A protein surface crowded with charges poses a chemical problem: every polar group that a binder covers gives up water and needs a partner in return. The target here, a transposase from Alphaproteobacteria (possibly a single domain of it), mixes such groups with small nonpolar patches along its helices and loops. All structures and effects on binding described here came from computation, not experiment.

Target sequence: MKASRFTEAQKAFVLKQGEEGTPVAEICRKAGISQATYFNWKKRYGGLLPDEMRRLKALEDENARLKKIVADLTLDREMLQDVIRRKL

Starting minibinder, 94 residues: GPPPKRPVTPEELDLIRAKMVGNSDFLEEMDERVDAILEREGLDKGDPDLRDAKFREALEEKFEEAGITERLAALNIDLDDVLDALEEEFLGEQ

Folding the sequences together gives this model.
């Protein structure tokens, strides 16, 4: 999983441009992000101070890491169970 | 012939999402993958319609790199069903 190439301050700056009325398409073109990325940042971080964004990001990353471990183990288990069921 | 592919279940989709999407950095990663595809094809990286058109290809590349395409095939899960759901989730929202 790839780490973000944007700091929390950079994300806050991008979101502030939208709050000040810059069209989203222009913001995204200049920042080199998709509109999906922009709205994801707005949904998760809108109205947060940079310290709050960092804390939220850290908690989200830990949650995602734990969920990924569980998913990997569960999928591996299901594949083994499927192999056992497919007798030859 | 091979057994018919089946739709992904909601529980299976949750596991796939947890493995392949993960955290909030996913869409930034997808942006970089789309950039690479557009650059490789000599297309305008700033064109939002082209970016949306390449999102599915970028997602397919990510699935292939992670070995998940092969795992889904082994479980007879319809890959298109999974990709459709993820595409709708990330390109269908405002």
């Amino acid at each position: 999983m790839k780490a973000s190439r944007f700091t929390e301050a950079q994300k806050a700056f991008v979101l502030k441009q939208g709050e000040e009325g810059t069209p989203v398409a222009e913001i995204c073109r200049k920042a080199g992000i998709s509109q999906a990325t922009y709205f994801n940042w707005k949904k998760r971080y809108g109205g947060l101070l940079p310290d709050e964004m960092r804390r939220l990001k850290a908690l989200e990353d830990e949650n995602a890491r734990l969920k990924k471990i569980v998913a990997d183990l569960t999928l591996d288990r299901e594949m083994l169970q499927d192999v056992i069921r497919r007798k030859l | 012939g091979p057994p018919p592919k089946r739709p992904v279940t909601p529980e299976e989709l949750d596991l796939i999402r947890a493995k392949m999407v993960g955290n909030s950095d996913f869409l930034e990663e997808m942006d970089e993958r789309v950039d690479a595809i557009l650059e490789r094809e000599g297309l305008d990286k700033g064109d939002p319609d082209l970016r949306d058109a390449k999102f599915r290809e970028a997602l397919e590349e990510k699935f292939e790199e992670a070995g998940i395409t092969e795992r889904l095939a082994a479980l007879n899960i319809d890959l298109d069903d999974v990709l459709d759901a993820l595409e709708e989730e990330f390109l269908g929202e405002q």

In the starting model, the binder's second helix lay against the target's N-terminal region, while its first and fourth helices met the helical stretch near the target's C-terminus.

## Trial 1: K19M and R71E

The variant carrying K19M and R71E was predicted to be strongly destabilizing for binding. Binder Lys19 and Arg71 had formed salt bridges with target Asp72 and Asp76, respectively. The variant could not be placed reliably, so repulsion between the new glutamate and this acidic patch was only a plausible explanation.

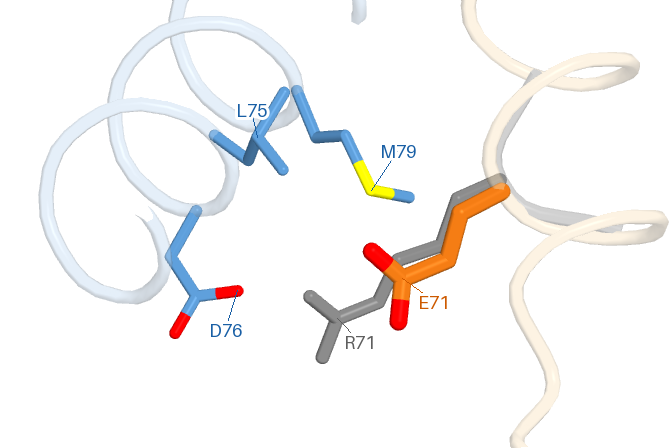
R71E near target Leu75, Asp76 and Met79, with the variant laid onto the earlier pose, the old side chain gray, the new one orange and target residues blue. In every panel, a dashed line is a polar contact in that particular model; the text goes by what most predictions agree on, which may be fewer bonds.

## Trial 2: G22Q and L27A

With G22Q and L27A, the binder was predicted to hold the target far less firmly. Binder Gly22 had made little contact, whereas Leu27 had rested against target Ala36, Thr37 and Asn40. Alanine may have covered too little of that surface, but no dependable structure emerged, and the glutamine could also have contributed.

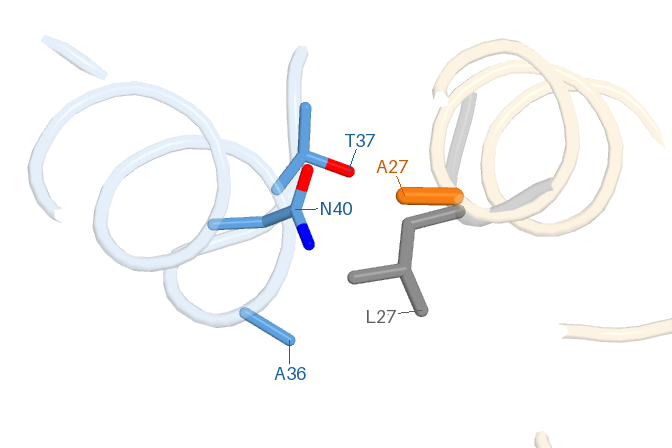
L27A beside target Ala36, Thr37 and Asn40.

## Trial 3: L15F and A74E

The binder received L15F and A74E, and predicted binding declined. Its Leu15 had lain against target Ala71 and Thr74, and the backbone of its Ala74 had hydrogen-bonded to target Arg86. The new arrangement was too uncertain to reveal which mutation mattered.

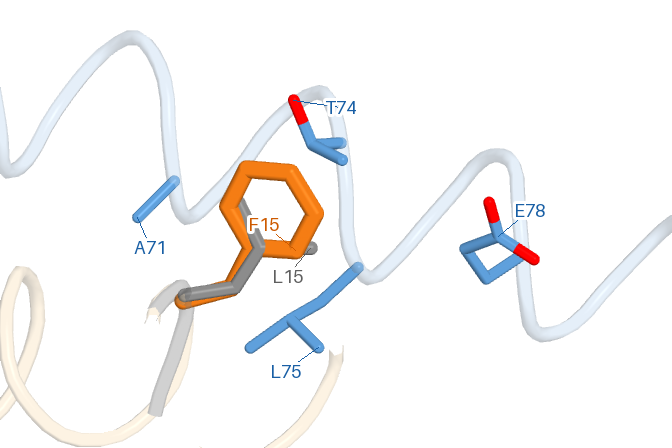
L15F among target Ala71, Thr74, Leu75 and Glu78.

## Trial 4: L27P

The mutation L27P was computed to stabilize binding and was carried forward. Proline kept the backbone hydrogen bond to target Thr37 and the packing against Thr37 and Asn40, though not Ala36. Nearby, binder Ser24 exchanged its hydrogen bond to target Tyr45 for bonds to Lys57 and Asp61. Proline restricts the backbone and often suits a helix's first turn, so it may have steadied this segment.

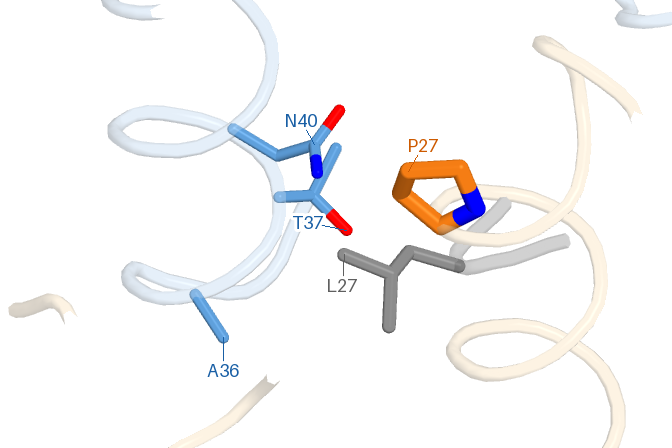
L27P beside target Ala36, Thr37 and Asn40.

## Trial 5: G22L and Q94L

With G22L and Q94L, the modelled binder held on about as firmly as the best design so far. Its Leu22 only grazed the target, while its Leu94 reached target Gln35 and Ala36 in addition to Phe39. The extra contact brought no clear benefit, and neither mutation was kept.

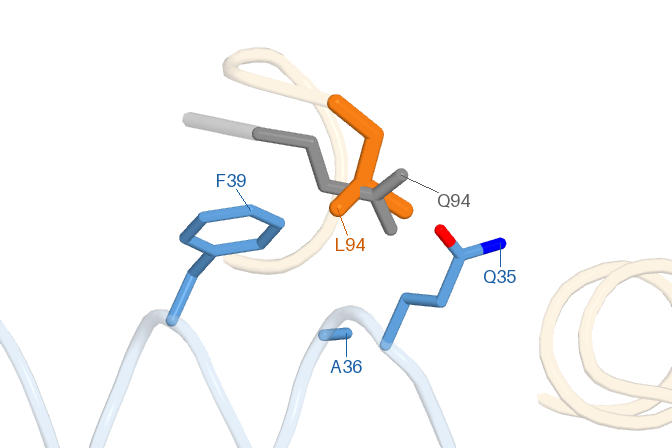
Q94L near target Gln35, Ala36 and Phe39.

## Trial 6: L15V

L15V was introduced, and the computed outcome for binding was a decline. Valine still touched target Ala71 and Thr74 and added Leu75, so the contacts did not explain the loss. Its shorter, beta-branched side chain may have fitted less well or strained the helix.

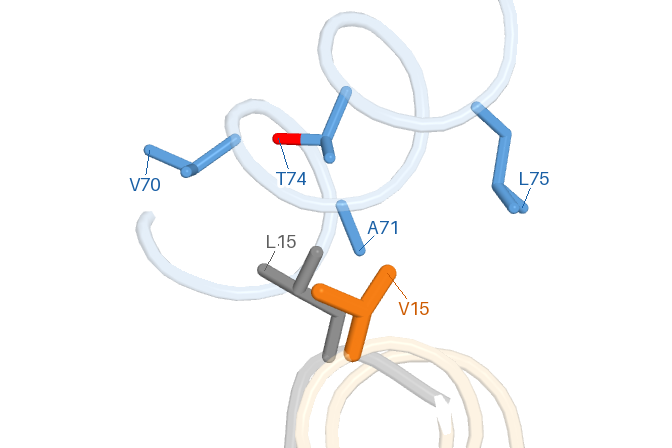
L15V among target Val70, Ala71, Thr74 and Leu75.

## Trial 7: V21I and E93A

The pair V21I and E93A was predicted to be roughly neutral for binding and was not retained. Binder position 21 made no lasting contact either way. Replacing binder Glu93 removed a salt bridge to target Lys43, suggesting that this pairing contributed little.

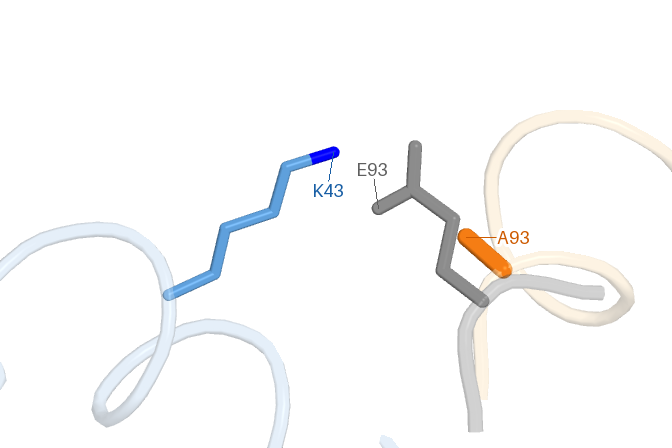
E93A near target Lys43.

## Trial 8: P27T and D31L

With P27T and D31L, the binder was expected to hold the target much less firmly. Its Pro27 had contacted target Thr37 and Asn40, and its Asp31 had hydrogen-bonded to target Ser34 and Thr37. A leucine side chain cannot make such bonds, although without a trustworthy model or separate variants the cause remained open.

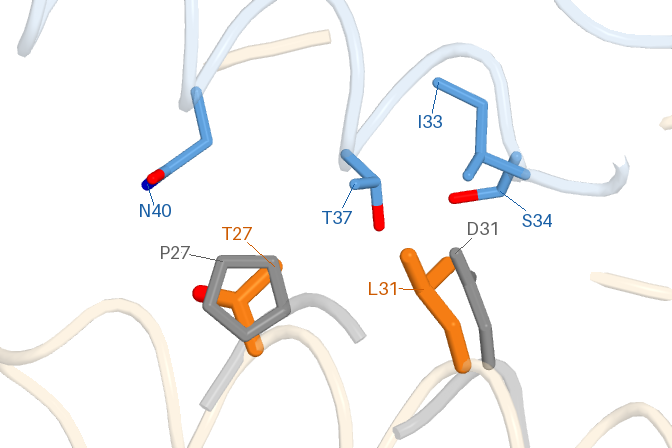
D31L and P27T, laid onto the earlier pose, near target Ile33, Ser34, Thr37 and Asn40.

## Trial 9: R71S

The binder was given R71S, and predicted binding fell. Its Arg71 had formed salt bridges with target Asp72 and Asp76, bonded to the Asp72 backbone and lain against Met79. Serine merely brushed that methionine, apparently lacking both the reach and the charge for this patch.

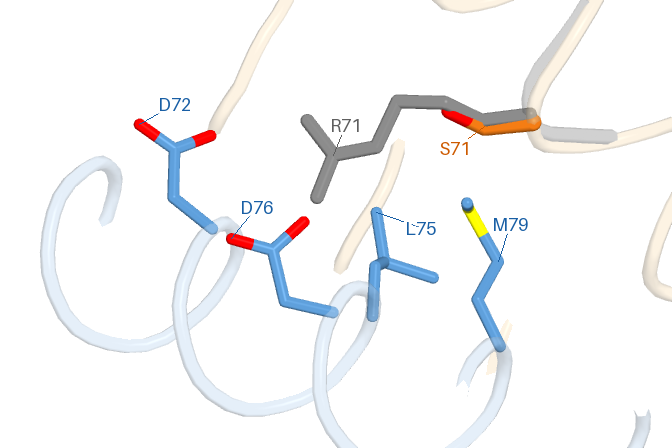
R71S facing target Asp72, Leu75, Asp76 and Met79.

## Trial 10: L15Q and R71K

Together, L15Q and R71K were computed to destabilize binding. Binder Lys71 retained target Asp76 and Met79 but lost Asp72, consistent with an amine spanning fewer partners than arginine's broad guanidinium group. Binder Gln15 kept leucine's neighbors and hydrogen-bonded to the backbone of target Ala71, yet put an amide on a largely nonpolar patch. Either could have been costly.

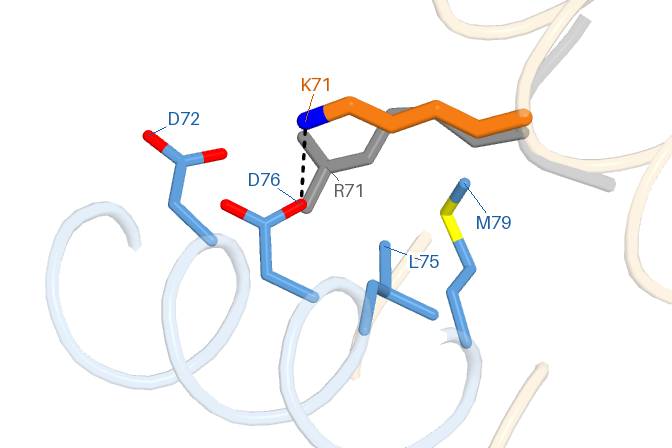
R71K facing target Asp72, Leu75, Asp76 and Met79.

## Trial 11: L15R

With L15R, the binder's predicted hold was far weaker. Leucine had covered target Ala71 and Thr74, and the arginine variant found no convincing placement. A long, charged side chain probably suited that small patch poorly, even with target Glu78 nearby.

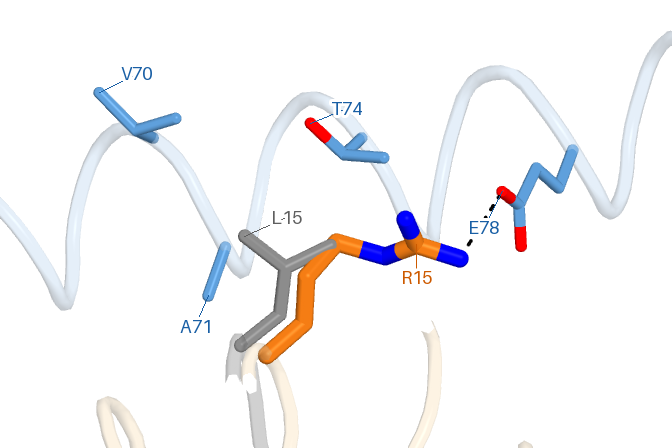
L15R among target Val70, Ala71, Thr74 and Glu78.

## Trial 12: N23D and I68M

N23D and I68M were made together, and predicted binding improved. Both original residues had only skimmed the target. Binder Asp23 now formed a salt bridge with target Lys68, while binder Met68 and Leu15 settled against target Leu75. Charge pairing, fuller nonpolar packing or both could have helped, and the two mutations were carried forward.

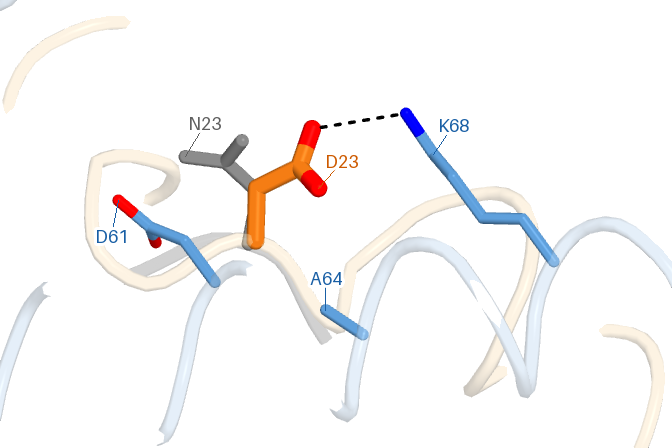
N23D near target Asp61, Ala64 and Lys68.

## Trial 13: E29D and D31T

The variant with E29D and D31T was modelled as strongly destabilizing for binding. Binder position 29 lost contact with target Met1, and binder Thr31 made none of aspartate's hydrogen bonds to target Ser34 and Thr37. Binder Pro27 and Glu28 also lost hydrogen bonds, suggesting that the disturbance spread along the helix.

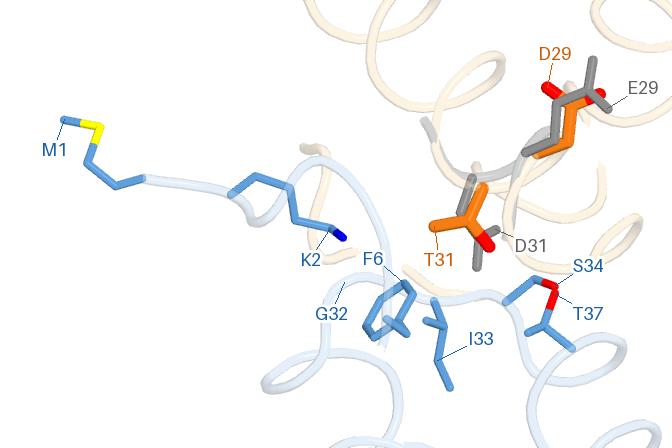
D31T and E29D with target residues including Met1, Ile33, Ser34 and Thr37.

## Trial 14: K19A and P48Q

With K19A and P48Q, the binder was predicted to hold the target more firmly, and both were kept. Where proline had hardly reached the target, binder Gln48 lay against target Ser34 and Gln35 and hydrogen-bonded to the latter's backbone. Binder Ala19 gave up lysine's salt bridge to target Asp72 but made a backbone hydrogen bond to target Lys68.

Elsewhere, binder Asp44 gained a salt bridge to target Arg29, while binder Asp23 lost its own and sat near target Asp61. The gains apparently outweighed the losses, though neither mutation could be credited alone.

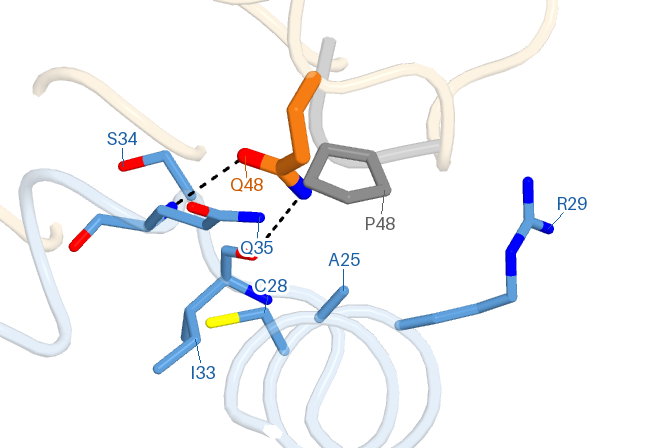
P48Q with target residues including Arg29, Ser34 and Gln35.

## Trial 15: E28M

E28M was introduced, and computed binding declined sharply. Binder Glu28 had packed against target Phe6 and Trp41 while hydrogen-bonding to Ser4 and pairing with Lys11. Methionine preserved the aromatic contacts but lost both polar interactions, implying that the carboxylate supplied much of this position's value.

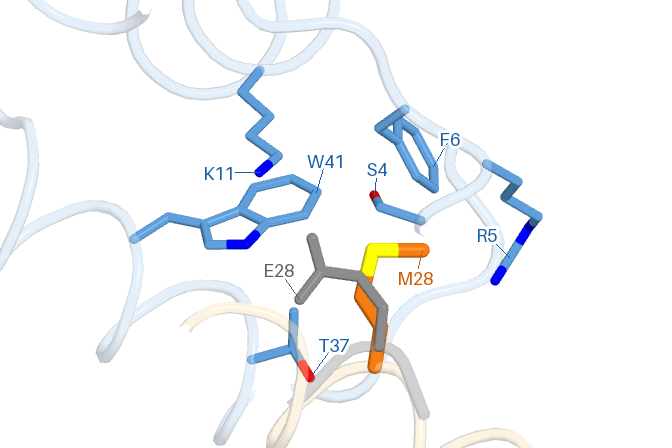
E28M with target residues including Ser4, Phe6, Lys11 and Trp41.

## Trial 16: L15F and D44L

The combination of L15F and D44L was predicted to be highly destabilizing for binding. Despite its size, binder Phe15 lost contact with target Leu75, keeping Ala71 and Thr74. Binder Leu44 could not replace the salt bridge to target Arg29. Poor ring fit and lost charge pairing were both possible causes.

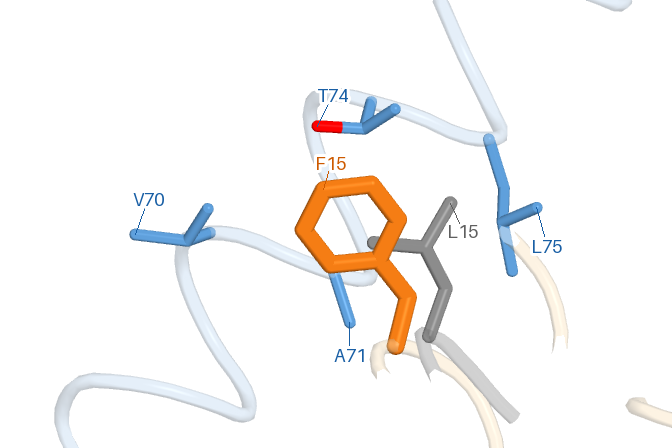
L15F among target Val70, Ala71, Thr74 and Leu75.

## Trial 17: D31Y

With D31Y, the modelled binder held the target far less firmly. Tyrosine hydrogen-bonded to the backbone of target Gly32 but abandoned aspartate's bonds to Ser34 and Thr37, and binder Pro27 lost its backbone bond too. This single mutation supported the inference that a compact carboxylate fitted the start of that target helix particularly well.

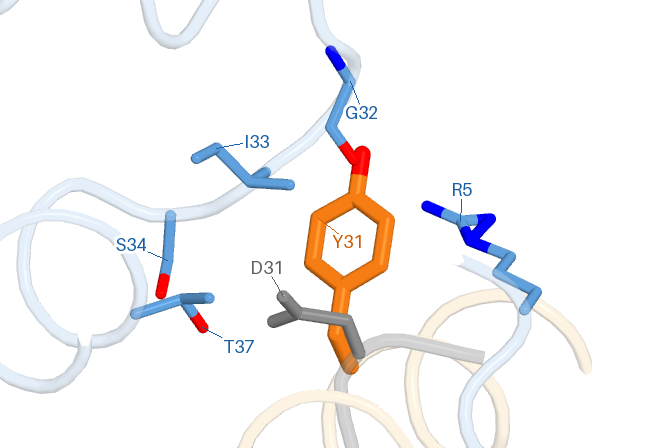
D31Y with target residues including Gly32, Ser34 and Thr37.

## Trial 18: S24T

The binder received S24T, and predicted binding was essentially unchanged. Threonine preserved the hydrogen bond to target Asp61, added one to Lys57 and touched Arg44 and Glu60. Either small hydroxyl side chain seemed adequate, and serine stayed.

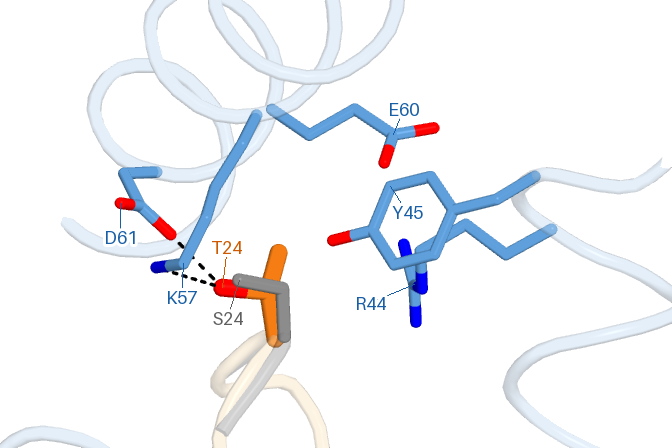
S24T with target residues including Arg44, Lys57, Glu60 and Asp61.

## Trial 19: A19E and E32Q

The variant bearing A19E and E32Q was computed to destabilize binding. Binder Glu19 hydrogen-bonded to the backbone of target Asp72 but brought negative charge close to its carboxylate. Binder Gln32 lost glutamate's salt bridge to target Lys2. Added repulsion and lost attraction may each have played a part.

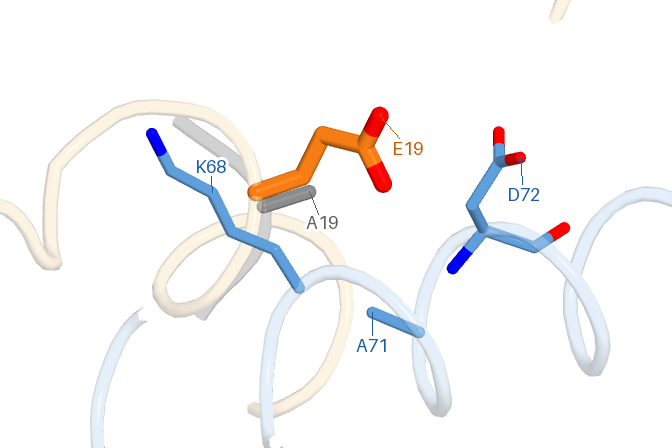
A19E near target Lys68, Ala71 and Asp72.

## What this target wants from a binder

The best design overall came from trial 14 and carried K19A, N23D, L27P, P48Q and I68M. It was predicted to bind far better than the start, with a confidently modelled interface.

Final sequence: GPPPKRPVTPEELDLIRAAMVGDSDFPEEMDERVDAILEREGLDKGDQDLRDAKFREALEEKFEEAGMTERLAALNIDLDDVLDALEEEFLGEQ

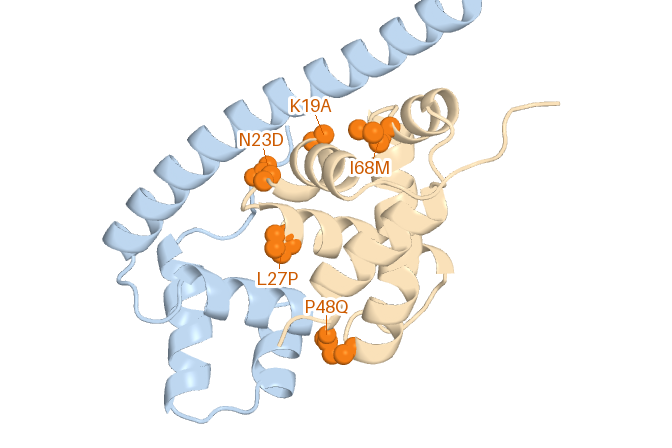
The final complex, with the target pale blue, the binder pale orange and side chains that differ from the start as orange spheres.

At the target's N-terminal region, the predictions favored well-placed carboxylates: binder Glu28 for target Ser4 and Lys11, and binder Asp31 for target Ser34 and Thr37. Beside them, proline was preferred to leucine at binder position 27. Along the target's C-terminal helical stretch, they favored binder Leu15 against target Ala71, Thr74 and Leu75, and binder Arg71 spanning target Asp72 and Asp76.

Around these anchors, binder Asp23 with Met68, and Ala19 with Gln48, were favored as pairs. The mutations tried at binder positions 21, 24, 93 and 94 made little predicted difference, even when they added contacts.

The predictions argued against removing the carboxylate at binder position 28 or 31, shortening Arg71, or replacing Leu15 with a smaller or charged residue. Less directly, paired mutations cautioned against aromatic or polar residues at binder position 15 and against acidic side chains facing target Asp72 and Asp76.